The target is a putative pre-16S rRNA nuclease from Calditrichota.

Target sequence: MQSMARYLAIDLGEKRIGLAISDPTFTIAQPYKTIPFKNLKQLVKDLKQVIHDKEISKVIIGLPLTLKGTFSQKTTEVDEIITELQERLKPVPVVKFDERLTTIQAHSTLKQMGKSPSRHRERVDQLAAMHLLQNYLDRENNWRKQDDT

Starting binder sequence: DDEENEEFFKVFSEFLIYALQKIIEIIRDIRRNGMTEENRLRLIAYIGMAMLSLEEMYEILQQ

Folding the sequences together gives this model.
């Protein structure tokens, strides 16, 4: 039994990756850090380090579906990265999470606009990852409650 | 830069609104069912999200 295990959520951007981690009881998400996204090989290396240092037992990545639930070109690019991460991060599972229910509209606009690094942008990336993770945790806990009824 | 700051403000305000909605939901649940450890922890998380969002919005407005 891993009483120290945590979940990791990733807000995948073109140049940066926002990270959030859960507490060991899988109840609260906390912003963690922002790391650069240079290429997939380096991303895998950086994520393996986080997985080791924080004893991560599951990785959650948002999938940016269209509002109609279909794949855009961006959705396909993200899904391909997720598929590679699922293979390379074994045995830690990488779970896709549908972002449509938790959409922060201005975040999508901001990702398309600027590429200037700033403290604000790093905070947005971390908040986005935290928001994703907290939604995942809340839903997982709600499904447990519904099963008990 | 001014255009980016405007978009940063929008993003942080959307996170704030989301967090406040969750805080309200949790407070209502506490009033009906009492404080549970799960709800205490969830409240801490959403209060943290709100506080960070407000801090960033305040900094942008002071520029």
């Amino acid at each position: 039994m891993q009483s120290m295990a945590r979940y990791l959520a990733i807000d995948l951007g073109e140049k940066r990756i926002g990270l959030a981690i859960s507490d060991p009881t899988f109840t609260i998400a906390q912003p963690y850090k922002t790391i650069p996204f240079k290429n997939l090989k380096q991303l895998v290396k950086d994520l393996k380090q986080v997985i080791h240092d924080k004893e991560i037992s599951k990785v959650i990545i948002g999938l940016p579906l269209t509002l109609k639930g279909t794949f855009s070109q961006k959705t396909t690019e993200v899904d391909e990265i997720i598929t590679e991460l699922q293979e390379r991060l074994k045995p830690v599972p990488v779970v896709k999470f549908d972002e449509r229910l938790t959409t922060i509209q201005a975040h999508s606009t901001l990702k398309q606009m600027g590429k200037s690094p700033s403290r604000h942008r790093e905070r947005v990336d971390q908040l986005a990852a935290m928001h994703l993770l907290q939604n995942y945790l809340d839903r997982e806990n709600n499904w447990r409650k519904q099963d008990d009824t | 830069d001014d255009e980016e700051n405007e978009e940063f403000f929008k993003v942080f305000s959307e996170f704030l609104i989301y967090a406040l909605q969750k805080i309200i939901e949790i407070i209502r649940d506490i009033r009906r069912n009492g404080m549970t450890e799960e709800n205490r922890l969830r409240l801490i998380a959403y209060i943290g999200m709100a506080m960070l969002s407000l801090e960033e919005m305040y900094e942008i407005l002071q520029q």

Nothing here was measured: every structure and outcome is a computed prediction.

The first design combined F15A, Y18A and A45P, which seemed to disfavor complex formation relative to the starting binder. The binder's Phe15 had rested against the target's Ile104, Leu127, Ala128 and His131, and alanine reached only Leu127. Ala18 lost tyrosine's hydrogen bond to the target's Asn135. Removing two rings probably left the interface underfilled, and proline may have strained the second helix.

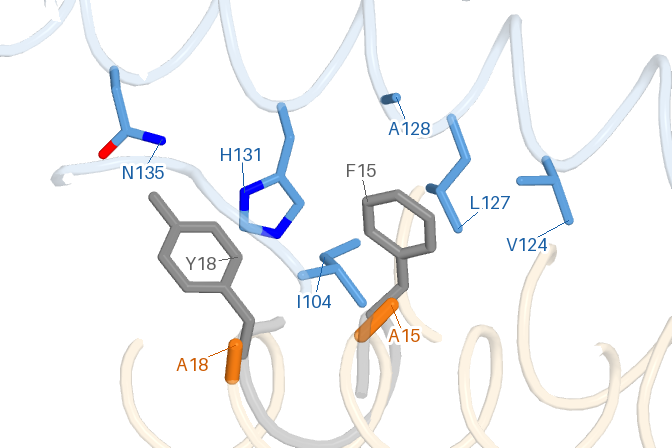
F15A and Y18A near the target's Ile104, Leu127, His131 and Asn135, with old side chains gray, new ones orange and target residues blue. Each close-up shows one of several predicted models, with close polar atoms joined by dashes; some don't hold up in repeat predictions, and the text doesn't count them.

My read on E7T, K10L, F15Q and S53A was a large predicted loss in affinity. No reliable bound arrangement emerged. The binder's Lys10 and Ser53 had only grazed the target, so putting polar glutamine into Phe15's largely hydrophobic site was the likelier cause.

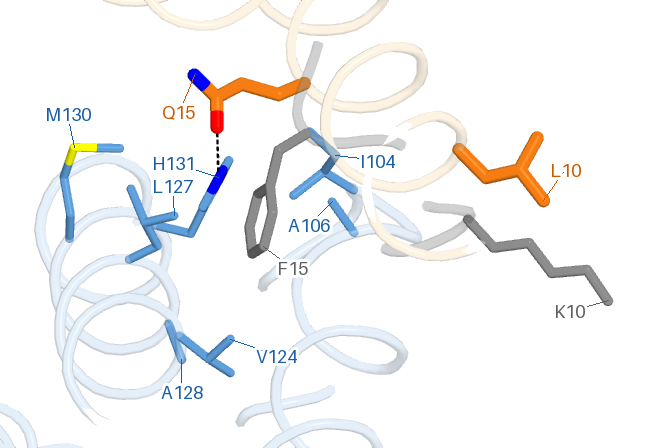
F15Q and K10L near the target's Ile104, Ala106, Leu127 and His131.

The variant with E3I, R42F, M49L and E55Q was expected to bind far less tightly than the starting binder. It too could not be placed confidently. Phenylalanine could not reproduce Arg42's salt bridge to the target's Asp138, and branched leucine may have fitted poorly where Met49 had met the target's Met130 and His131.

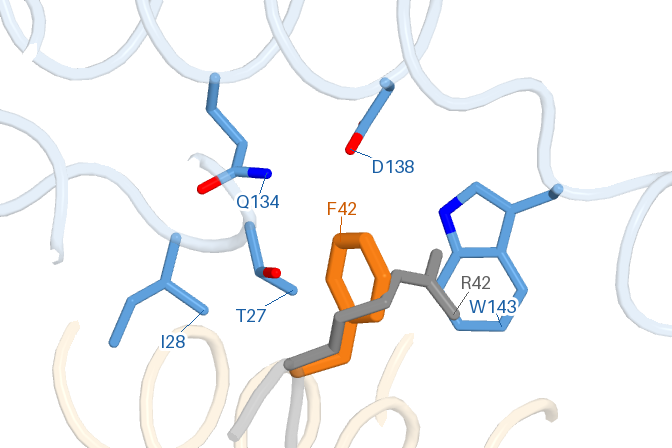
R42F near the target's Gln134 and Asp138.

Together, E3M, F8W, F12E and I60S seemed to strongly disfavor complex formation. The model found no convincing placement. The binder's Phe8 and Phe12 had both touched the target's His120 and Val124, so enlarging one ring and trading the other for a charge plausibly disrupted that shared packing.

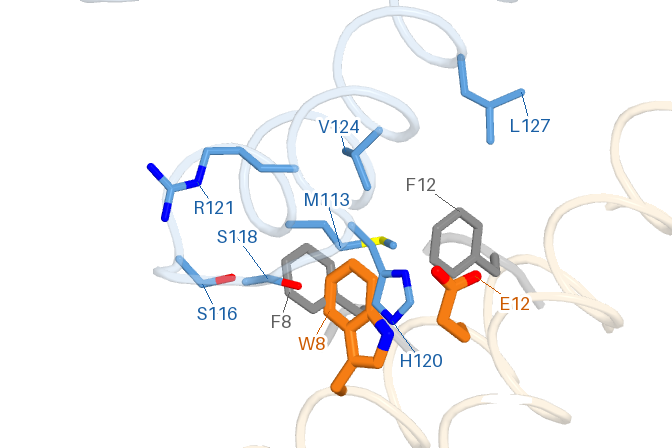
F8W and F12E near the target's His120, Arg121, Val124 and Leu127.

For F8D, V11L and A45E, the prediction was a steep drop in affinity. The bound arrangement was again uncertain. Acids replaced binder side chains that had lain against the target's Leu110, Val124 and Ile28, and burying charge against such hydrocarbon is usually costly.

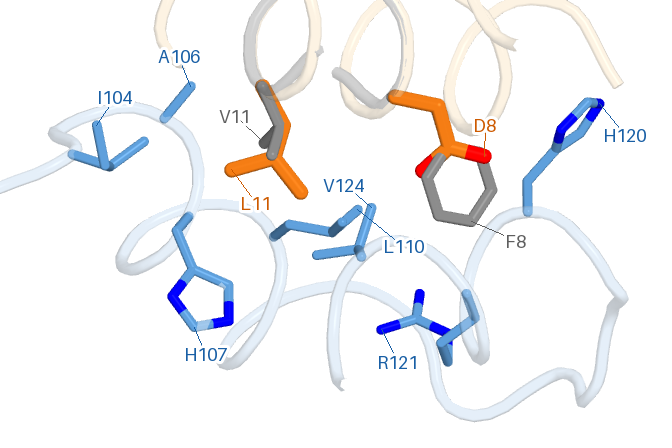
F8D and V11L, laid onto the earlier design's pose, near the target's Ala106, Leu110 and Val124.

A binder carrying E4T, E7A, L41Q and M49L was expected to hold the target much more weakly. No trustworthy complex formed in the model. Threonine could not keep Glu4's salt bridge to the target's Arg121. M49L had now appeared in two large losses, though never alone.

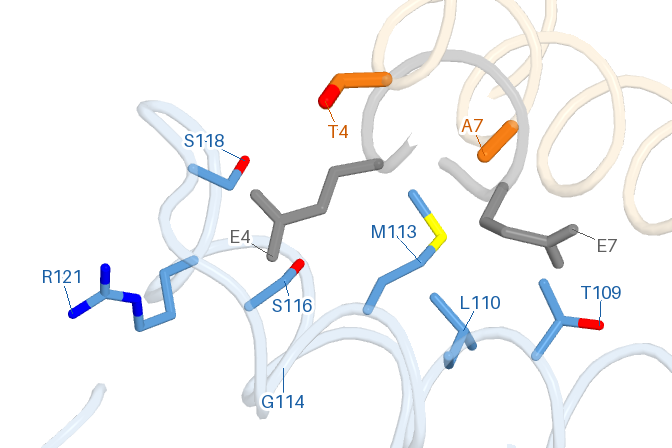
E4T and E7A near the target's Thr109, Met113 and Arg121.

E3I, E38Q and M49E seemed to leave complex formation about unchanged, so the starting binder remained the working design. Ile3 lost touch with the target's Met113, and Gln38 gave up a salt bridge to its Lys145. Glu49 still lay against the target's Met130 and gained a hydrogen bond to its His131, perhaps offsetting those losses.

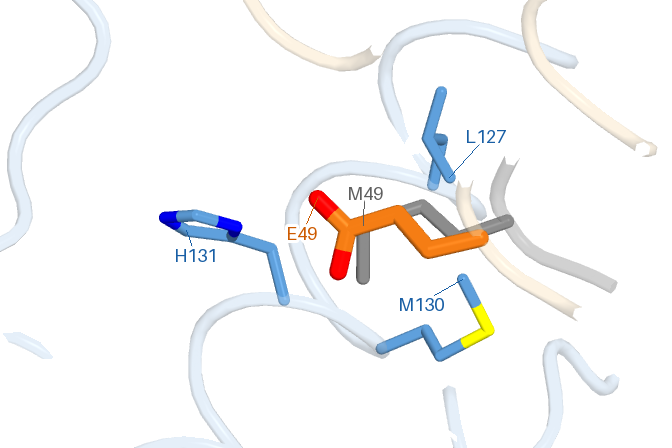
M49E near the target's Leu127, Met130 and His131.

My read on F8L, E14Q and L41K was a predicted gain in affinity, and this became the working design. Leu8 kept phenylalanine's contacts with the target's Leu110, His120 and Arg121, though not Val124. Lys41 retained the contact with the target's Thr27, reached Ile28 and hydrogen-bonded to Thr25, as suits a long chain with a polar tip. Gln14 lost hydrogen bonds to the target's backbone, so the gain may have come from elsewhere.

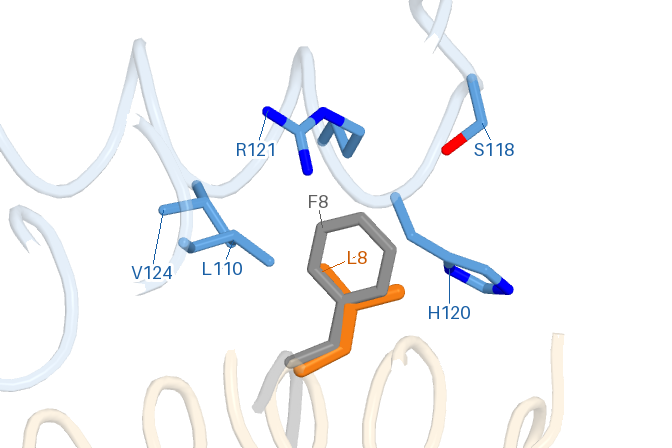
F8L near the target's Leu110, His120, Arg121 and Val124.

Adding V11T, E38Y and E56M was expected to tighten binding further, and all three were carried forward. Thr11, about valine's size, sat against the target's Leu110 and Val124. Tyr38 traded a salt bridge for broader packing on the target's Thr27, Asn141 and Lys145. Met56 gave up two salt bridges but lay along the target's His120 and Arg123, while the binder's Glu55 picked up Arg119. Packing may have been worth more than those charge pairs.

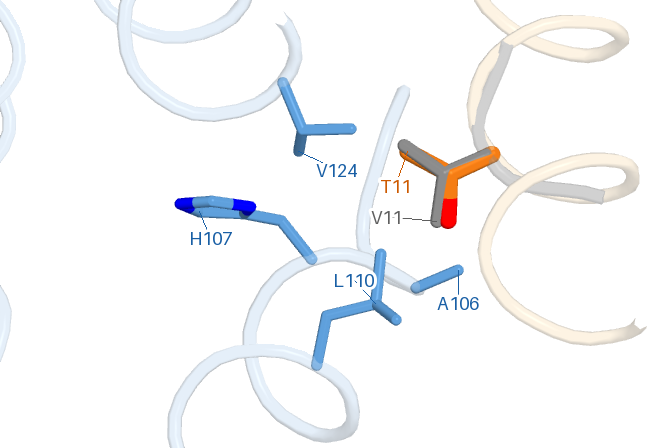
V11T near the target's Ala106, Leu110 and Val124.

Relative to the new working design, E7Q, Y18W, R42A and A45D seemed to strongly disfavor complex formation. The binder shifted on the target. Trp18 lacked the hydrogen bond to the target's Asn135, and the salt bridges from binder positions 4 and 42 disappeared, suggesting that it had lost its anchors.

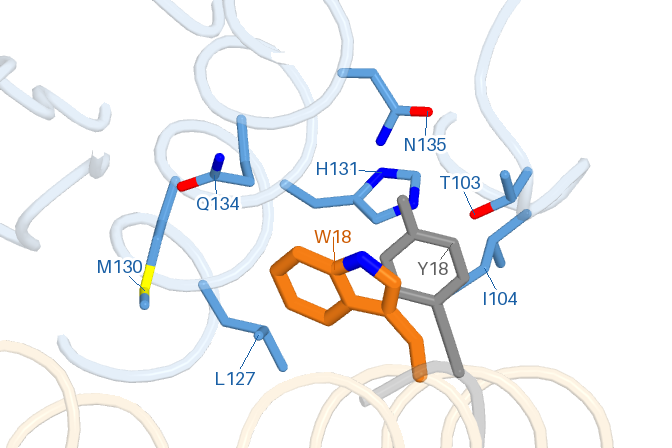
Y18W near the target's Met130, His131, Gln134 and Asn135.

For A19G, I23S, R28E and G48R, the prediction was a gain in affinity, making this the working design. Only Arg48 made steady contact, reaching from a formerly idle position to hydrogen-bond with the target's Gln30 and lie against its Met130. That was the most plausible source of the gain, though the other three replacements could have acted indirectly.

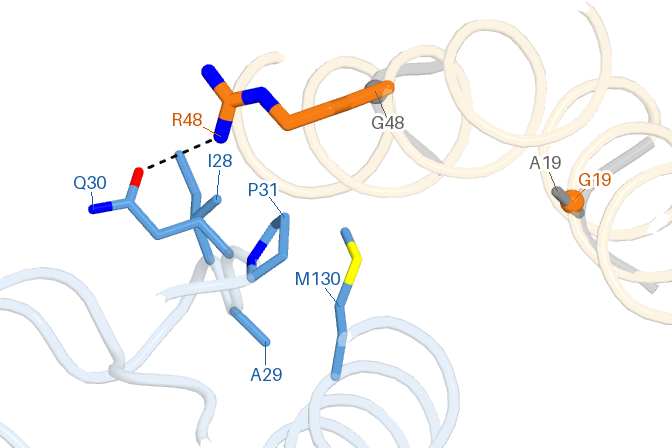
G48R and A19G, with the target's Gln30, Pro31 and Met130.

The variant with E3W, A45Y and M56D was expected to bind less tightly than the working design. Tyr45 touched more of the target than alanine had, and Asp56 restored salt bridges to the target's Arg119 and Arg123. However, the binder's Tyr18 lost its hydrogen bond and Phe15 left the target's Ala128. Bulk at position 45 may have pried established contacts apart.

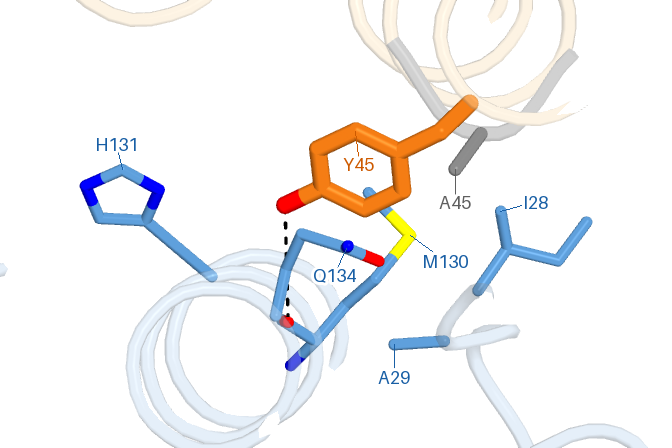
A45Y near the target's Ile28, Ala29, Met130 and Gln134.

E7T, L8R and Y46E seemed to weigh heavily against complex formation. Arg8 abandoned leucine's site for the target's Ser116, perhaps repelled by its Arg121. Glu46 lost tyrosine's hydrogen bond to the target's Asp138 and brought a like charge near it.

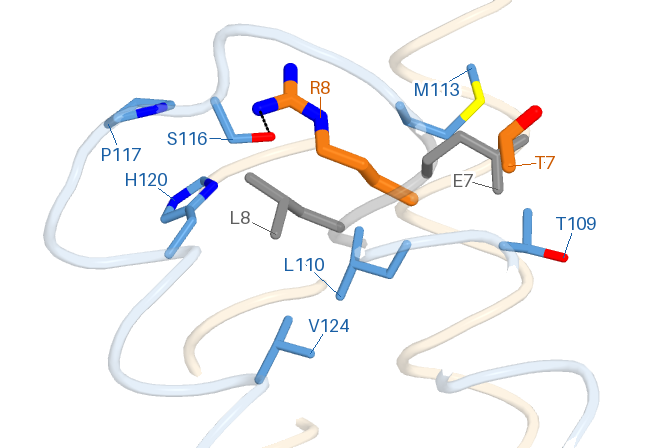
L8R and E7T near the target's Leu110, Met113 and Ser116.

My read on R42H, A45Y, M56Q and E59W was a large predicted loss in affinity. His42 kept only a hydrogen bond to the target's Asp138, and Trp59 lost the salt bridge to its Arg119. Tyr45 again coincided with loosened contacts at the binder's Phe15 and Tyr18, supporting the idea of crowding.

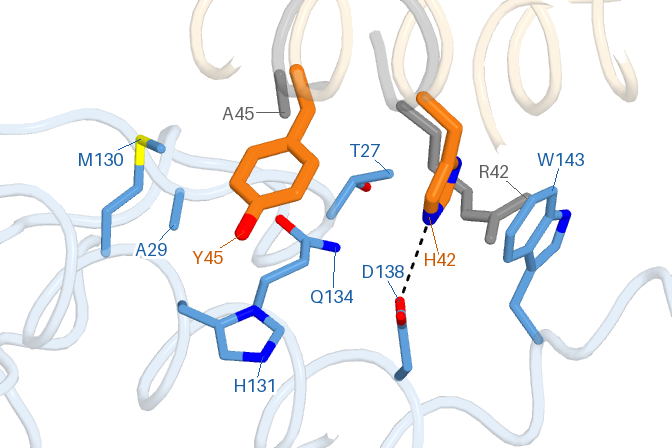
A45Y and R42H near the target's Met130, Gln134 and Asp138.

With L8E, L52W and E59Q, the binder was expected to attach far more weakly. Trp52 added contacts with the target's Arg123 and Gln126, but Glu8 lost its hold on the target's Leu110 and neutral Gln59 could not pair with Arg119. The larger ring apparently did not compensate.

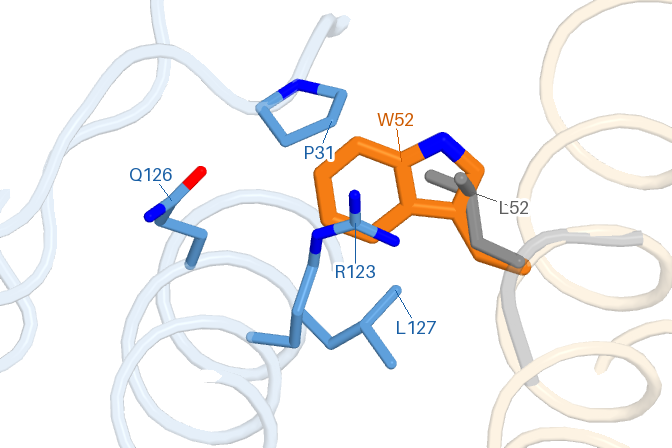
L52W near the target's Pro31, Arg123, Gln126 and Leu127.

The set E4Y, F12Y and F15W seemed to disfavor complex formation sharply. Trp15 reached the target's Thr103 and His107 but left Ile104. Tyr12 lost the target's His120 and Arg123, and Tyr4 forfeited the salt bridge to Arg121. The enlarged rings may have fitted less well than the phenylalanines.

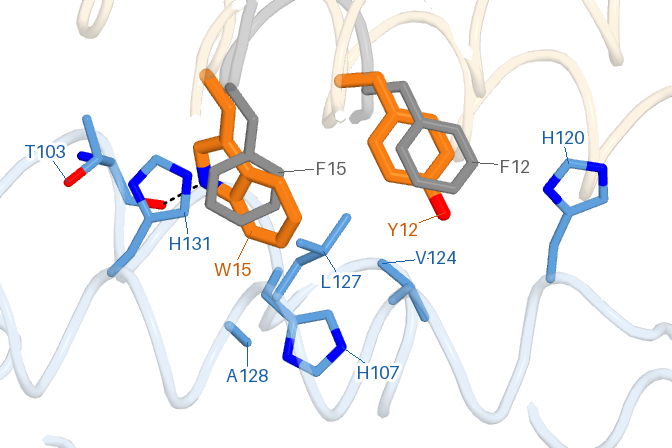
F15W and F12Y near the target's Thr103, His107, Val124 and Leu127.

For Y18N, R48L and E55I, the prediction was a loss in affinity. Asn18 hydrogen-bonded to the target's His131 but no longer reached Thr103, Ile104 or Asn135. Neither Leu48 nor Ile55 made steady contact, so their predecessors' polar links to the target's Gln30 and Arg119 vanished, probably contributing to the loss.

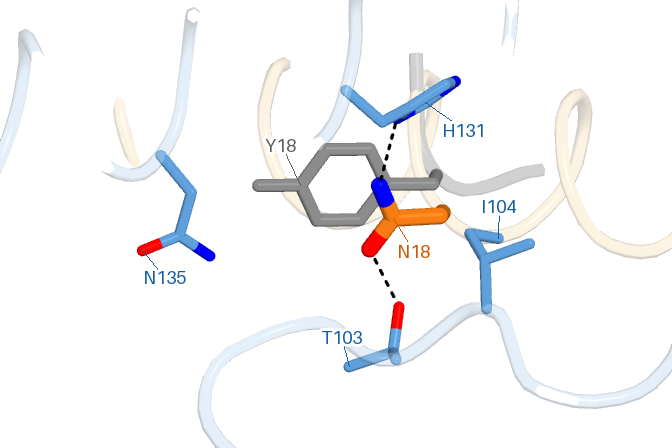
Y18N near the target's Thr103, Ile104, His131 and Asn135.

The variant with L8R, Y38F, A45I and Y46M was expected to bind much less tightly than the working design. It had no dependable placement. Charge at binder position 8, bulk at 45 and removal of Tyr46 had each accompanied earlier losses, so the milder Y38F could not be judged.

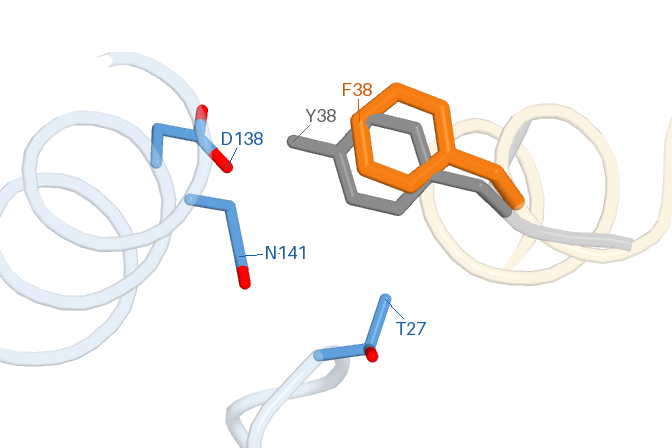
Y38F, laid onto the earlier design's pose, near the target's Thr27, Asp138 and Asn141.

The best design overall carried F8L, V11T, E14Q, A19G, I23S, R28E, E38Y, L41K, G48R and E56M. It had a confidently modelled interface and was predicted to bind far better than the starting binder.

Final binder sequence: DDEENEELFKTFSQFLIYGLQKSIEIIEDIRRNGMTEYNRKRLIAYIRMAMLSLEMMYEILQQ

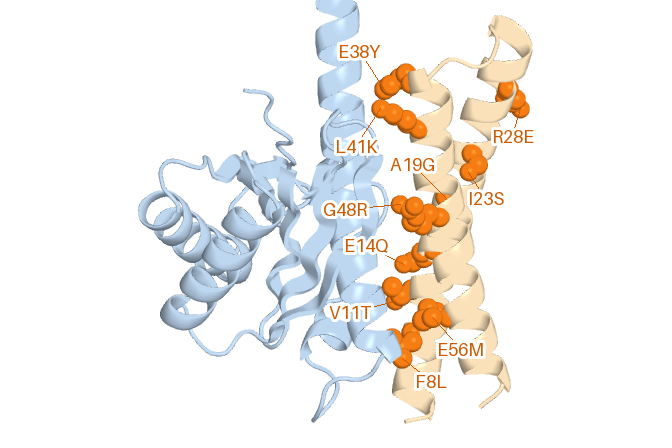
The final complex, with the target pale blue, the binder pale orange and side chains that differ from the start as orange spheres.

Because replacements always came in groups, preferences at single positions remained inferences. On the binder's first helix, the predictions favored leucine at 8 and phenylalanines at 12 and 15, covering the target's Leu110, Val124 and Leu127, with Tyr18 reaching its Asn135. On the second helix, they favored small Ala45 against the target's Ile28, packing from Tyr38 and Met56, and long Lys41 and Arg48 reaching the target's Thr25 and Gln30. They also favored keeping the binder's polar anchors: Glu4 for the target's Arg121, Arg42 and Tyr46 for its Asp138, and Glu55 and Glu59 for its Arg119. The changes to avoid were charge at binder positions 8 and 12, anything larger than alanine at 45, shrinking or enlarging the central aromatic side chains, and adding bulk at the expense of established contacts.